Client: A loop phenylalanine stands out at this site on the RCK C-terminal domain of the putative transport protein CGSHiGG_02670 from Haemophilus influenzae.

The target sequence is: VDAPTVAYSGEIRSERVVVTNEKVLGKKIRALGIHQKYGVVISRLNRAGIELVPTGNTTLQFGDVLHMVGRSDVLNQAISVIGN

The starting nanobody is: QVQLQESGGGLVQAGGSLRLSCTTSGRTSNIVLLSWFRQAPGEEREFVGAIIVRKGRTYYADSVKGRFTISRDNAKNTFYLQMNSLKTEDTAVYYCAALIPTETGGLIDYIYYWGQGTQVTVSS

The two are predicted to dock like this:
Amino acid sequence: VDAPTVAYSGEIRSERVVVTNEKVLGKKIRALGIHQKYGVVISRLNRAGIELVPTGNTTLQFGDVLHMVGRSDVLNQAISVIGN
Amino acid sequence: QVQLQESGGGLVQAGGSLRLSCTTSGRTSNIVLLSWFRQAPGEEREFVGAIIVRKGRTYYADSVKGRFTISRDNAKNTFYLQMNSLKTEDTAVYYCAALIPTETGGLIDYIYYWGQGTQVTVSS
């Protein structure tokens, strides 16, 4: 299948992403800058099977599953900061 | 459905070593992470370490880094936690876990599947 050539700017969608990027481990969500840079919000976090409501002070751990919400045209860039 | 079975737990003196095994069976082809967690009584379950299956890359919690090593034997559908230089604070029930993508209604979620746990007791 071909990669999409156009994403709808402004359309909001959500994705789940697994935290695997070593550079973000132990950092607060606020410190990642993804809301500032992309307008992307982490709305929920599953840690070891337990659903949590994250805040800007929540630190990321390896294997966390994040529910990220944001504009479709930048969401994949924000996801790449976290891992896949 | 995937099934996980831990083995290798037991009693060991501080400074000693122990190797835990986790055998996976069932629908194992889509596992993203194979992980070890531990839980002492009255404590929350704690991440110990994991391997990213596709890449073979490992990560460890700071508390075990340099002492614990994860490895795999793909032919046996088994992954291991080699624990060296054990300390009394390593005493816990150790769980292996697999993180698997699951599609429901066109959406992909990631679900942890857990083994039953194996007790590790480190005496002083």

How do they meet?

Consultant: Numbering each chain sequentially, that residue is target Phe62, surrounded by binder Leu33, Phe47, Ala50, Ile52 and Tyr59. The binder's CDR3 covers target strand residues Arg16, Val18 and Val65. All structures and binding effects here are computed, and none has been tested experimentally.

Client: Does Ala50Met/Arg57Phe/Tyr110Met/Tyr112Gln sacrifice predicted binding strength?

Consultant: Yes, a great deal. Originally, binder Ala50 sits against target Phe62, Arg57 grazes target Thr20, and Tyr110 covers the strand patch. Binder Tyr112 rests on target Ala48 and hydrogen-bonds to the Gly63 backbone. The variant has no reliable placement, so crowding at Phe62 and lost aromatic packing are only possible causes.

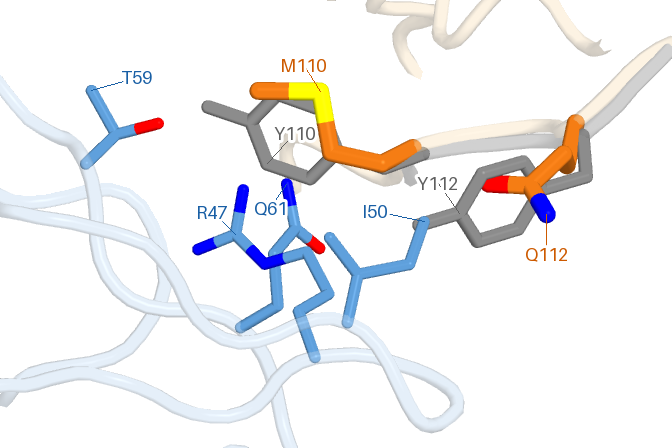
Tyr110Met/Tyr112Gln, with the old binder overlaid on the new pose, old side chains gray, new ones orange, and target Arg47, Ile50, Thr59 and Gln61 blue. Dashes in these pictures mark polar contacts in a single prediction; the text counts only contacts that most of the models share.

Client: Is Leu33Phe/Tyr59Arg/Asp109Arg/Tyr112Ser expected to make a better binder?

Consultant: No, a far worse one, with no dependable pose. Binder Leu33 and Tyr59 normally flank target Phe62, while binder Asp109 forms a salt bridge with target Arg16. Arginine at 109 would plausibly repel that partner, and serine at 112 has little surface to offer target Ala48, but the effects cannot be separated.

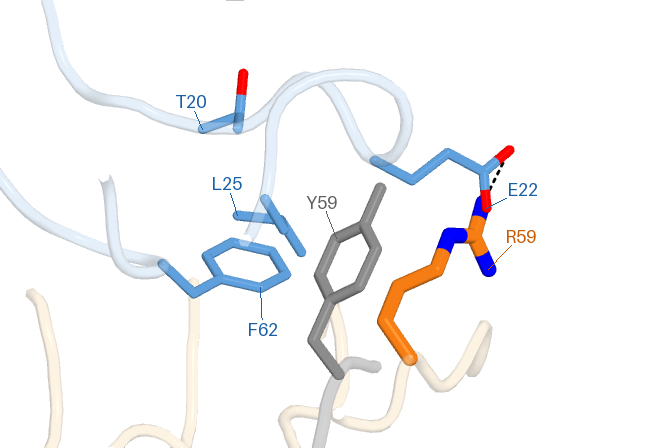
Tyr59Arg with target Thr20, Glu22, Leu25 and Phe62.

Client: Is Asp109Glu/Tyr110Ile a gain-of-affinity change?

Consultant: Yes, predicted affinity improves slightly, making this the incumbent, the design that subsequent replacements build on. The longer glutamate keeps the salt bridge to target Arg16 but stops packing against it. Isoleucine covers target Arg16, Val18 and Val65 as tyrosine does, suggesting that a ring is not essential. The backbone of binder Ile108 also gains a hydrogen bond to Arg16.

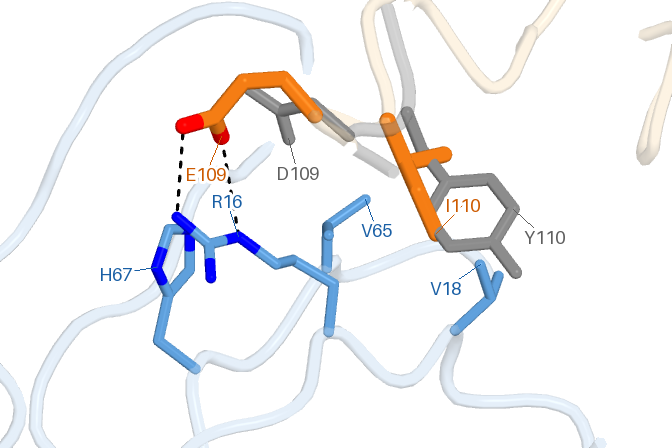
Asp109Glu/Tyr110Ile with target Arg16, Val18, Val65 and His67.

Client: In the model, does Ile100Leu/Pro101Arg/Glu109Asp/Ile110Phe tighten or loosen the complex?

Consultant: It tightens it, and all four replacements carry forward. The restored binder Asp109 both packs and pairs with target Arg16, although the backbone bond from binder Ile108 goes. Phe110 touches the same target residues as isoleucine, and its flat nonpolar face may suit the valines and the arginine's hydrocarbon stem. Binder positions 100 and 101 make no lasting contact but could alter CDR3's shape, so no single replacement earns the credit.

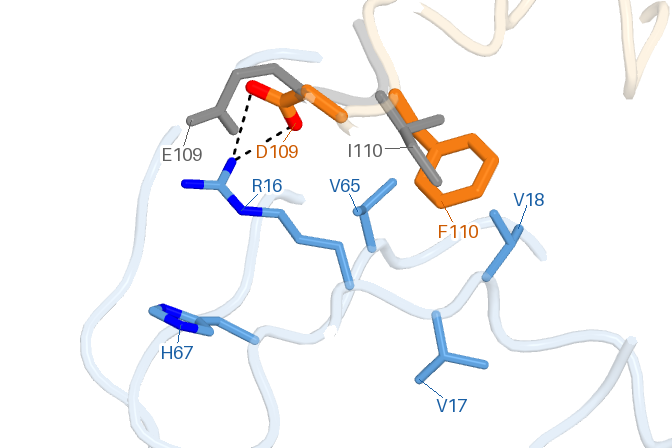
Glu109Asp/Ile110Phe with target Arg16, Val17, Val18, Val65 and His67.

Client: Should Thr58His/Asp109Tyr/Phe110Arg/Tyr112Phe be avoided?

Consultant: Yes, predicted binding drops sharply, and the pose becomes uncertain. Binder Thr58 only brushes target Glu22, so CDR3 is the likelier cause. The variant removes the acidic partner of target Arg16, puts a positive charge where a ring covers that arginine and the valines, and deletes the hydroxyl available to the target's Gly63 backbone.

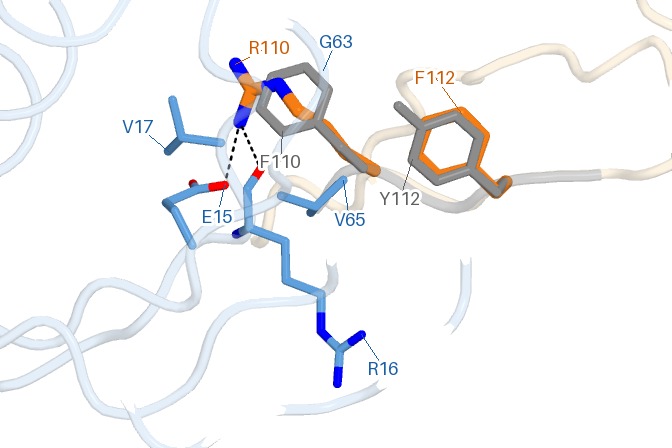
Phe110Arg/Tyr112Phe, with the old binder overlaid on the new pose, beside target Glu15, Arg16, Val17, Gly63 and Val65.

Client: Can you tell me whether Lys55Leu/Gly56Asn/Ile108Pro improves affinity?

Consultant: No, predicted affinity is about steady, and the incumbent stays. Binder position 55 gives up a hydrogen bond to target Asn84, position 56 remains off the interface, and proline at 108 skims target Arg16 just as isoleucine does. The lysine's bond may therefore be worth little.

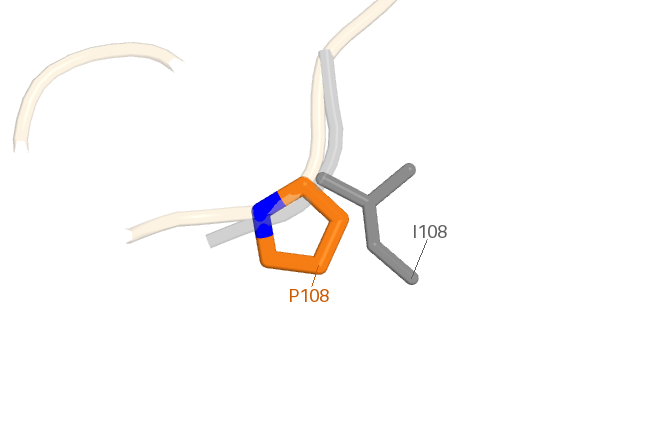
Ile108Pro, with no target residue near enough to draw.

Client: Does Thr102Ile/Glu103Arg/Leu107Ile sacrifice binding strength?

Consultant: No, computed strength improves slightly, and this variant becomes the incumbent. None of these CDR3 positions holds a steady target contact before or after, so the contacts do not explain the gain.

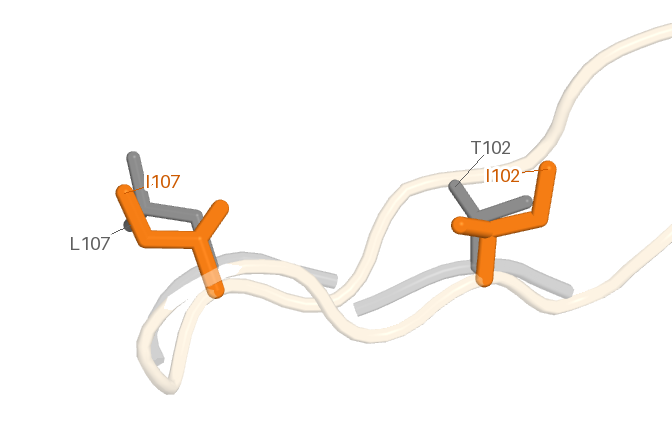
Thr102Ile/Leu107Ile, with no target residue within drawing range.

Client: Does Asn30Ser/Lys55Leu/Gly56Asn/Ile111Lys make this a better binder?

Consultant: No, a worse one by prediction. None of these positions steadily touches the target in the incumbent, and afterwards only Leu55 grazes target Asn84. Binder Arg54 gains a hydrogen bond to that residue's backbone, but target Glu22 loses its salt bridge with binder Arg57 and its packing with binder Tyr59. An indirect disturbance of CDR2 may be responsible.

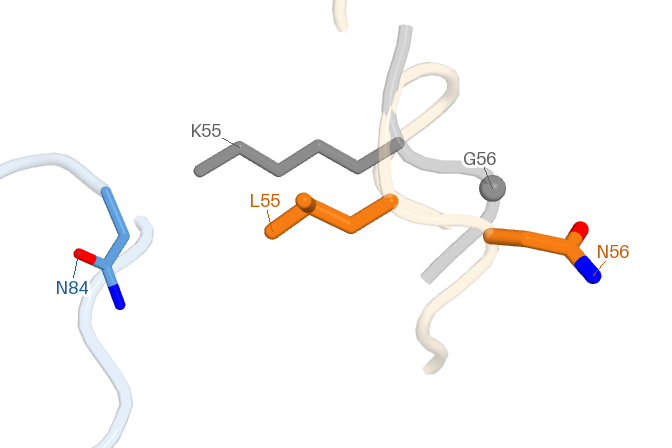
Lys55Leu/Gly56Asn with target Asn84.

Client: Is Lys55Leu/Thr104Val a gain-of-affinity change?

Consultant: No, modelled affinity is essentially unchanged, so it is not kept. Binder Leu55 now packs against target Asn84, while position 104 stays uninvolved. Binder Arg54 bonds to the Asn84 backbone and binder Ile107 meets target Arg16, but binder Arg57 loses its bridge to target Glu22. These changes may cancel, or each may matter little.

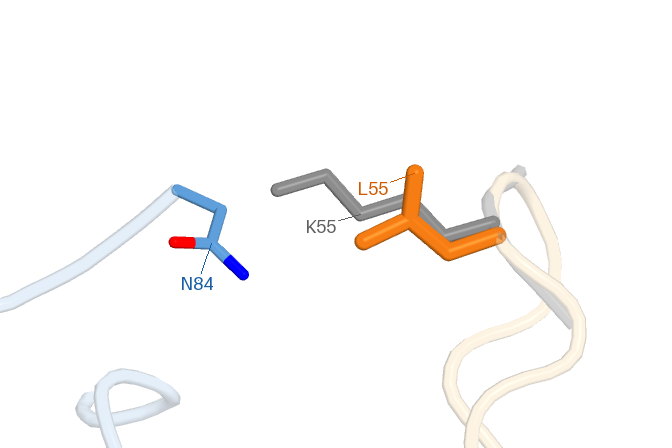
Lys55Leu with target Asn84.

Client: Does Tyr59Lys/Ile108Gln tighten or loosen the modelled complex?

Consultant: It loosens it greatly. Binder Tyr59 lies across target Glu22, Leu25 and Phe62. Lysine still touches the latter two and forms a salt bridge with Glu22, but binder Arg57 loses its own. Binder Ile52 also leaves target Thr20, and binder Tyr112 leaves target Ala48. Position 108 only skims target Arg16 either way, so I suspect that a flexible lysine cannot replace the ring's broad support, though it is not tried alone.

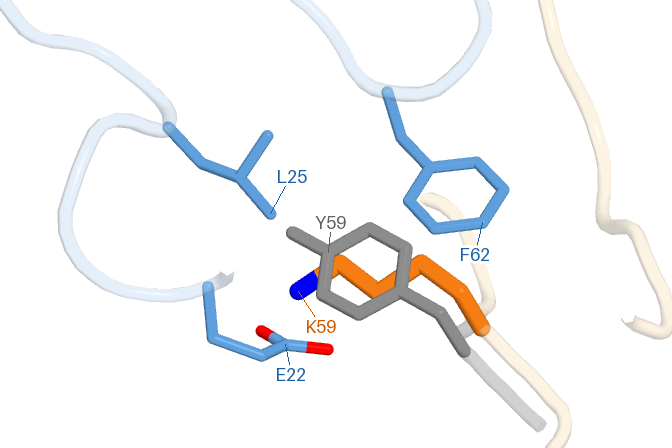
Tyr59Lys with target Glu22, Leu25 and Phe62.

Client: Should Lys55Leu/Gly56Asn/Ile108Pro be avoided on the present incumbent?

Consultant: Yes, predicted binding drops, although the same set is neutral on the earlier design. Binder positions 55 and 56 have no stable contact before or after, and 108 still brushes target Arg16. The bridge from binder Arg57 to target Glu22 disappears, but it also does in the neutral Lys55Leu/Thr104Val variant, making that an incomplete explanation. The surrounding sequence appears to matter.

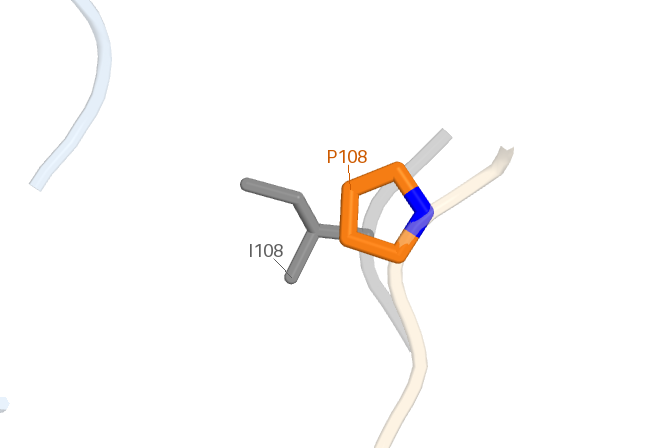
Ile108Pro, with no target residue close enough to show.

Client: Can you tell me whether Ile52His/Phe110Ile improves affinity?

Consultant: No, predicted affinity falls steeply. Binder Ile52 touches target Thr20 and Phe62, whereas the more polar histidine keeps only Thr20. Ile110 retains the strand contacts, and binder Arg101 gains a hydrogen bond to target Asn84. Since an earlier incumbent tolerates Ile110, lost packing around Phe62 is the likelier cause, though losing the ring at 110 may contribute.

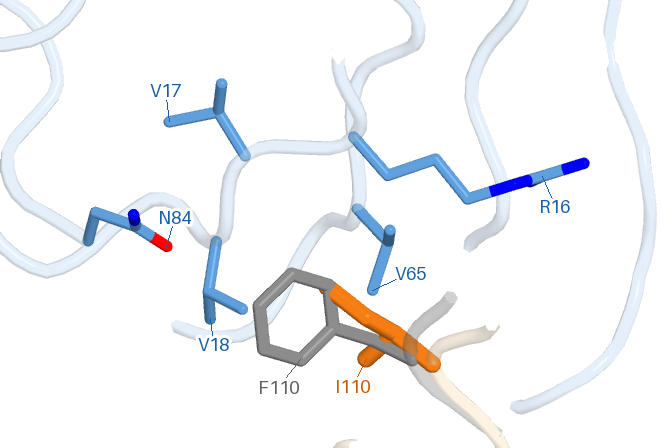
Phe110Ile with target Arg16, Val17, Val18, Val65 and Asn84.

Client: Does Asn30Asp/Phe110Tyr sacrifice binding strength?

Consultant: No, predicted strength is roughly preserved, and the incumbent stays. Binder position 30 remains uninvolved, and tyrosine covers the same strand patch, which apparently accepts either ring. Hydrogen bonds appear from binder Tyr59 to the target's Thr20 backbone and from the binder's Ile108 backbone to target Arg16. Meanwhile, Tyr59 leaves target Leu25, and binder Arg57 loses its bridge to target Glu22.

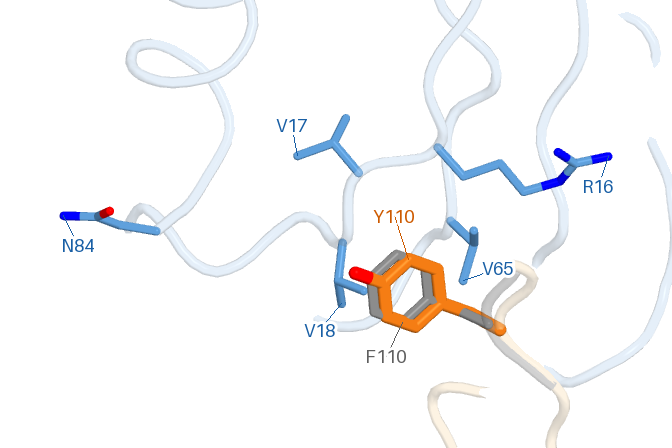
Phe110Tyr with target Arg16, Val17, Val18, Val65 and Asn84.

Client: Does Ala50Leu/Phe110Trp make this a better binder?

Consultant: No, it is predicted to be far worse, and it cannot be placed reliably. Both replacements enlarge side chains that already touch the target, Ala50 at target Phe62 and Phe110 on the strands. Overcrowding is plausible, and both variants that enlarge position 50 fare badly, but neither isolates it.

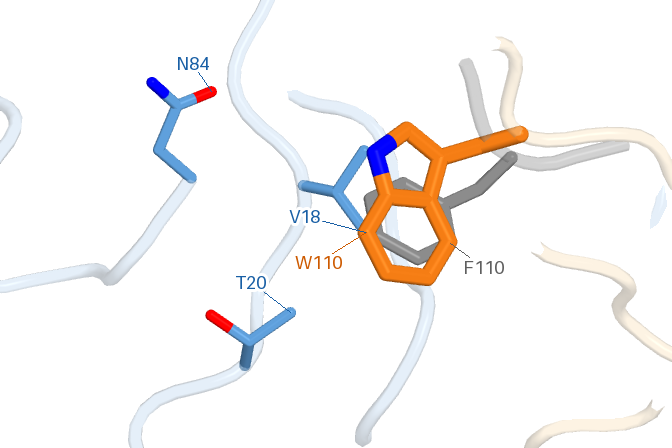
Phe110Trp, with the old binder overlaid on the new pose, beside target Val18, Thr20 and Asn84.

Client: Which design comes out best overall?

Consultant: The incumbent, which carries Ile100Leu/Pro101Arg/Thr102Ile/Glu103Arg/Leu107Ile/Tyr110Phe relative to the start. It is predicted to bind far better than the starting design, with moderate confidence in its interface.

Its sequence is: QVQLQESGGGLVQAGGSLRLSCTTSGRTSNIVLLSWFRQAPGEEREFVGAIIVRKGRTYYADSVKGRFTISRDNAKNTFYLQMNSLKTEDTAVYYCAALLRIRTGGIIDFIYYWGQGTQVTVSS

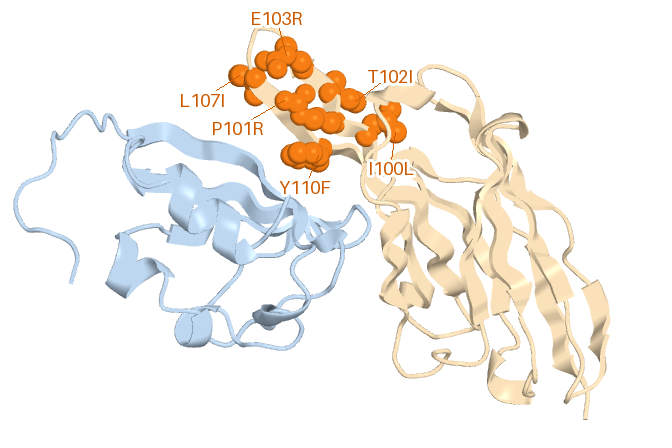
The whole final complex, with the target pale blue, the binder pale orange and side chains that differ from the start as orange spheres.

Client: What does this target want from a binder?

Consultant: The predictions favor a snug, largely nonpolar surround for target Phe62, made of binder Leu33, Phe47, a small Ala50, an aliphatic Ile52 and an aromatic Tyr59. On the strands, they favor an acid at binder 109 for target Arg16, with Leu99 and a hydrophobic residue at 110 over target Val18 and Val65. Phenylalanine and tyrosine look comparable at 110, and isoleucine can serve.

Every incumbent keeps binder Phe37, Tyr112 and Trp114, which meet target Ala48 in the best design, where Tyr112 also bonds to the target's Gly63 backbone. Binder Arg57 reaches target Thr20 and Glu22, though its salt bridge seems expendable in some variants. CDR3 replacements outside the contact surface can help, for unclear reasons.

The predictions disfavor combinations that enlarge binder position 50, make 52 polar, replace Tyr112, or put positive charge at 59, 109 or 110. A new salt bridge or hydrogen bond should not be expected to repay lost packing.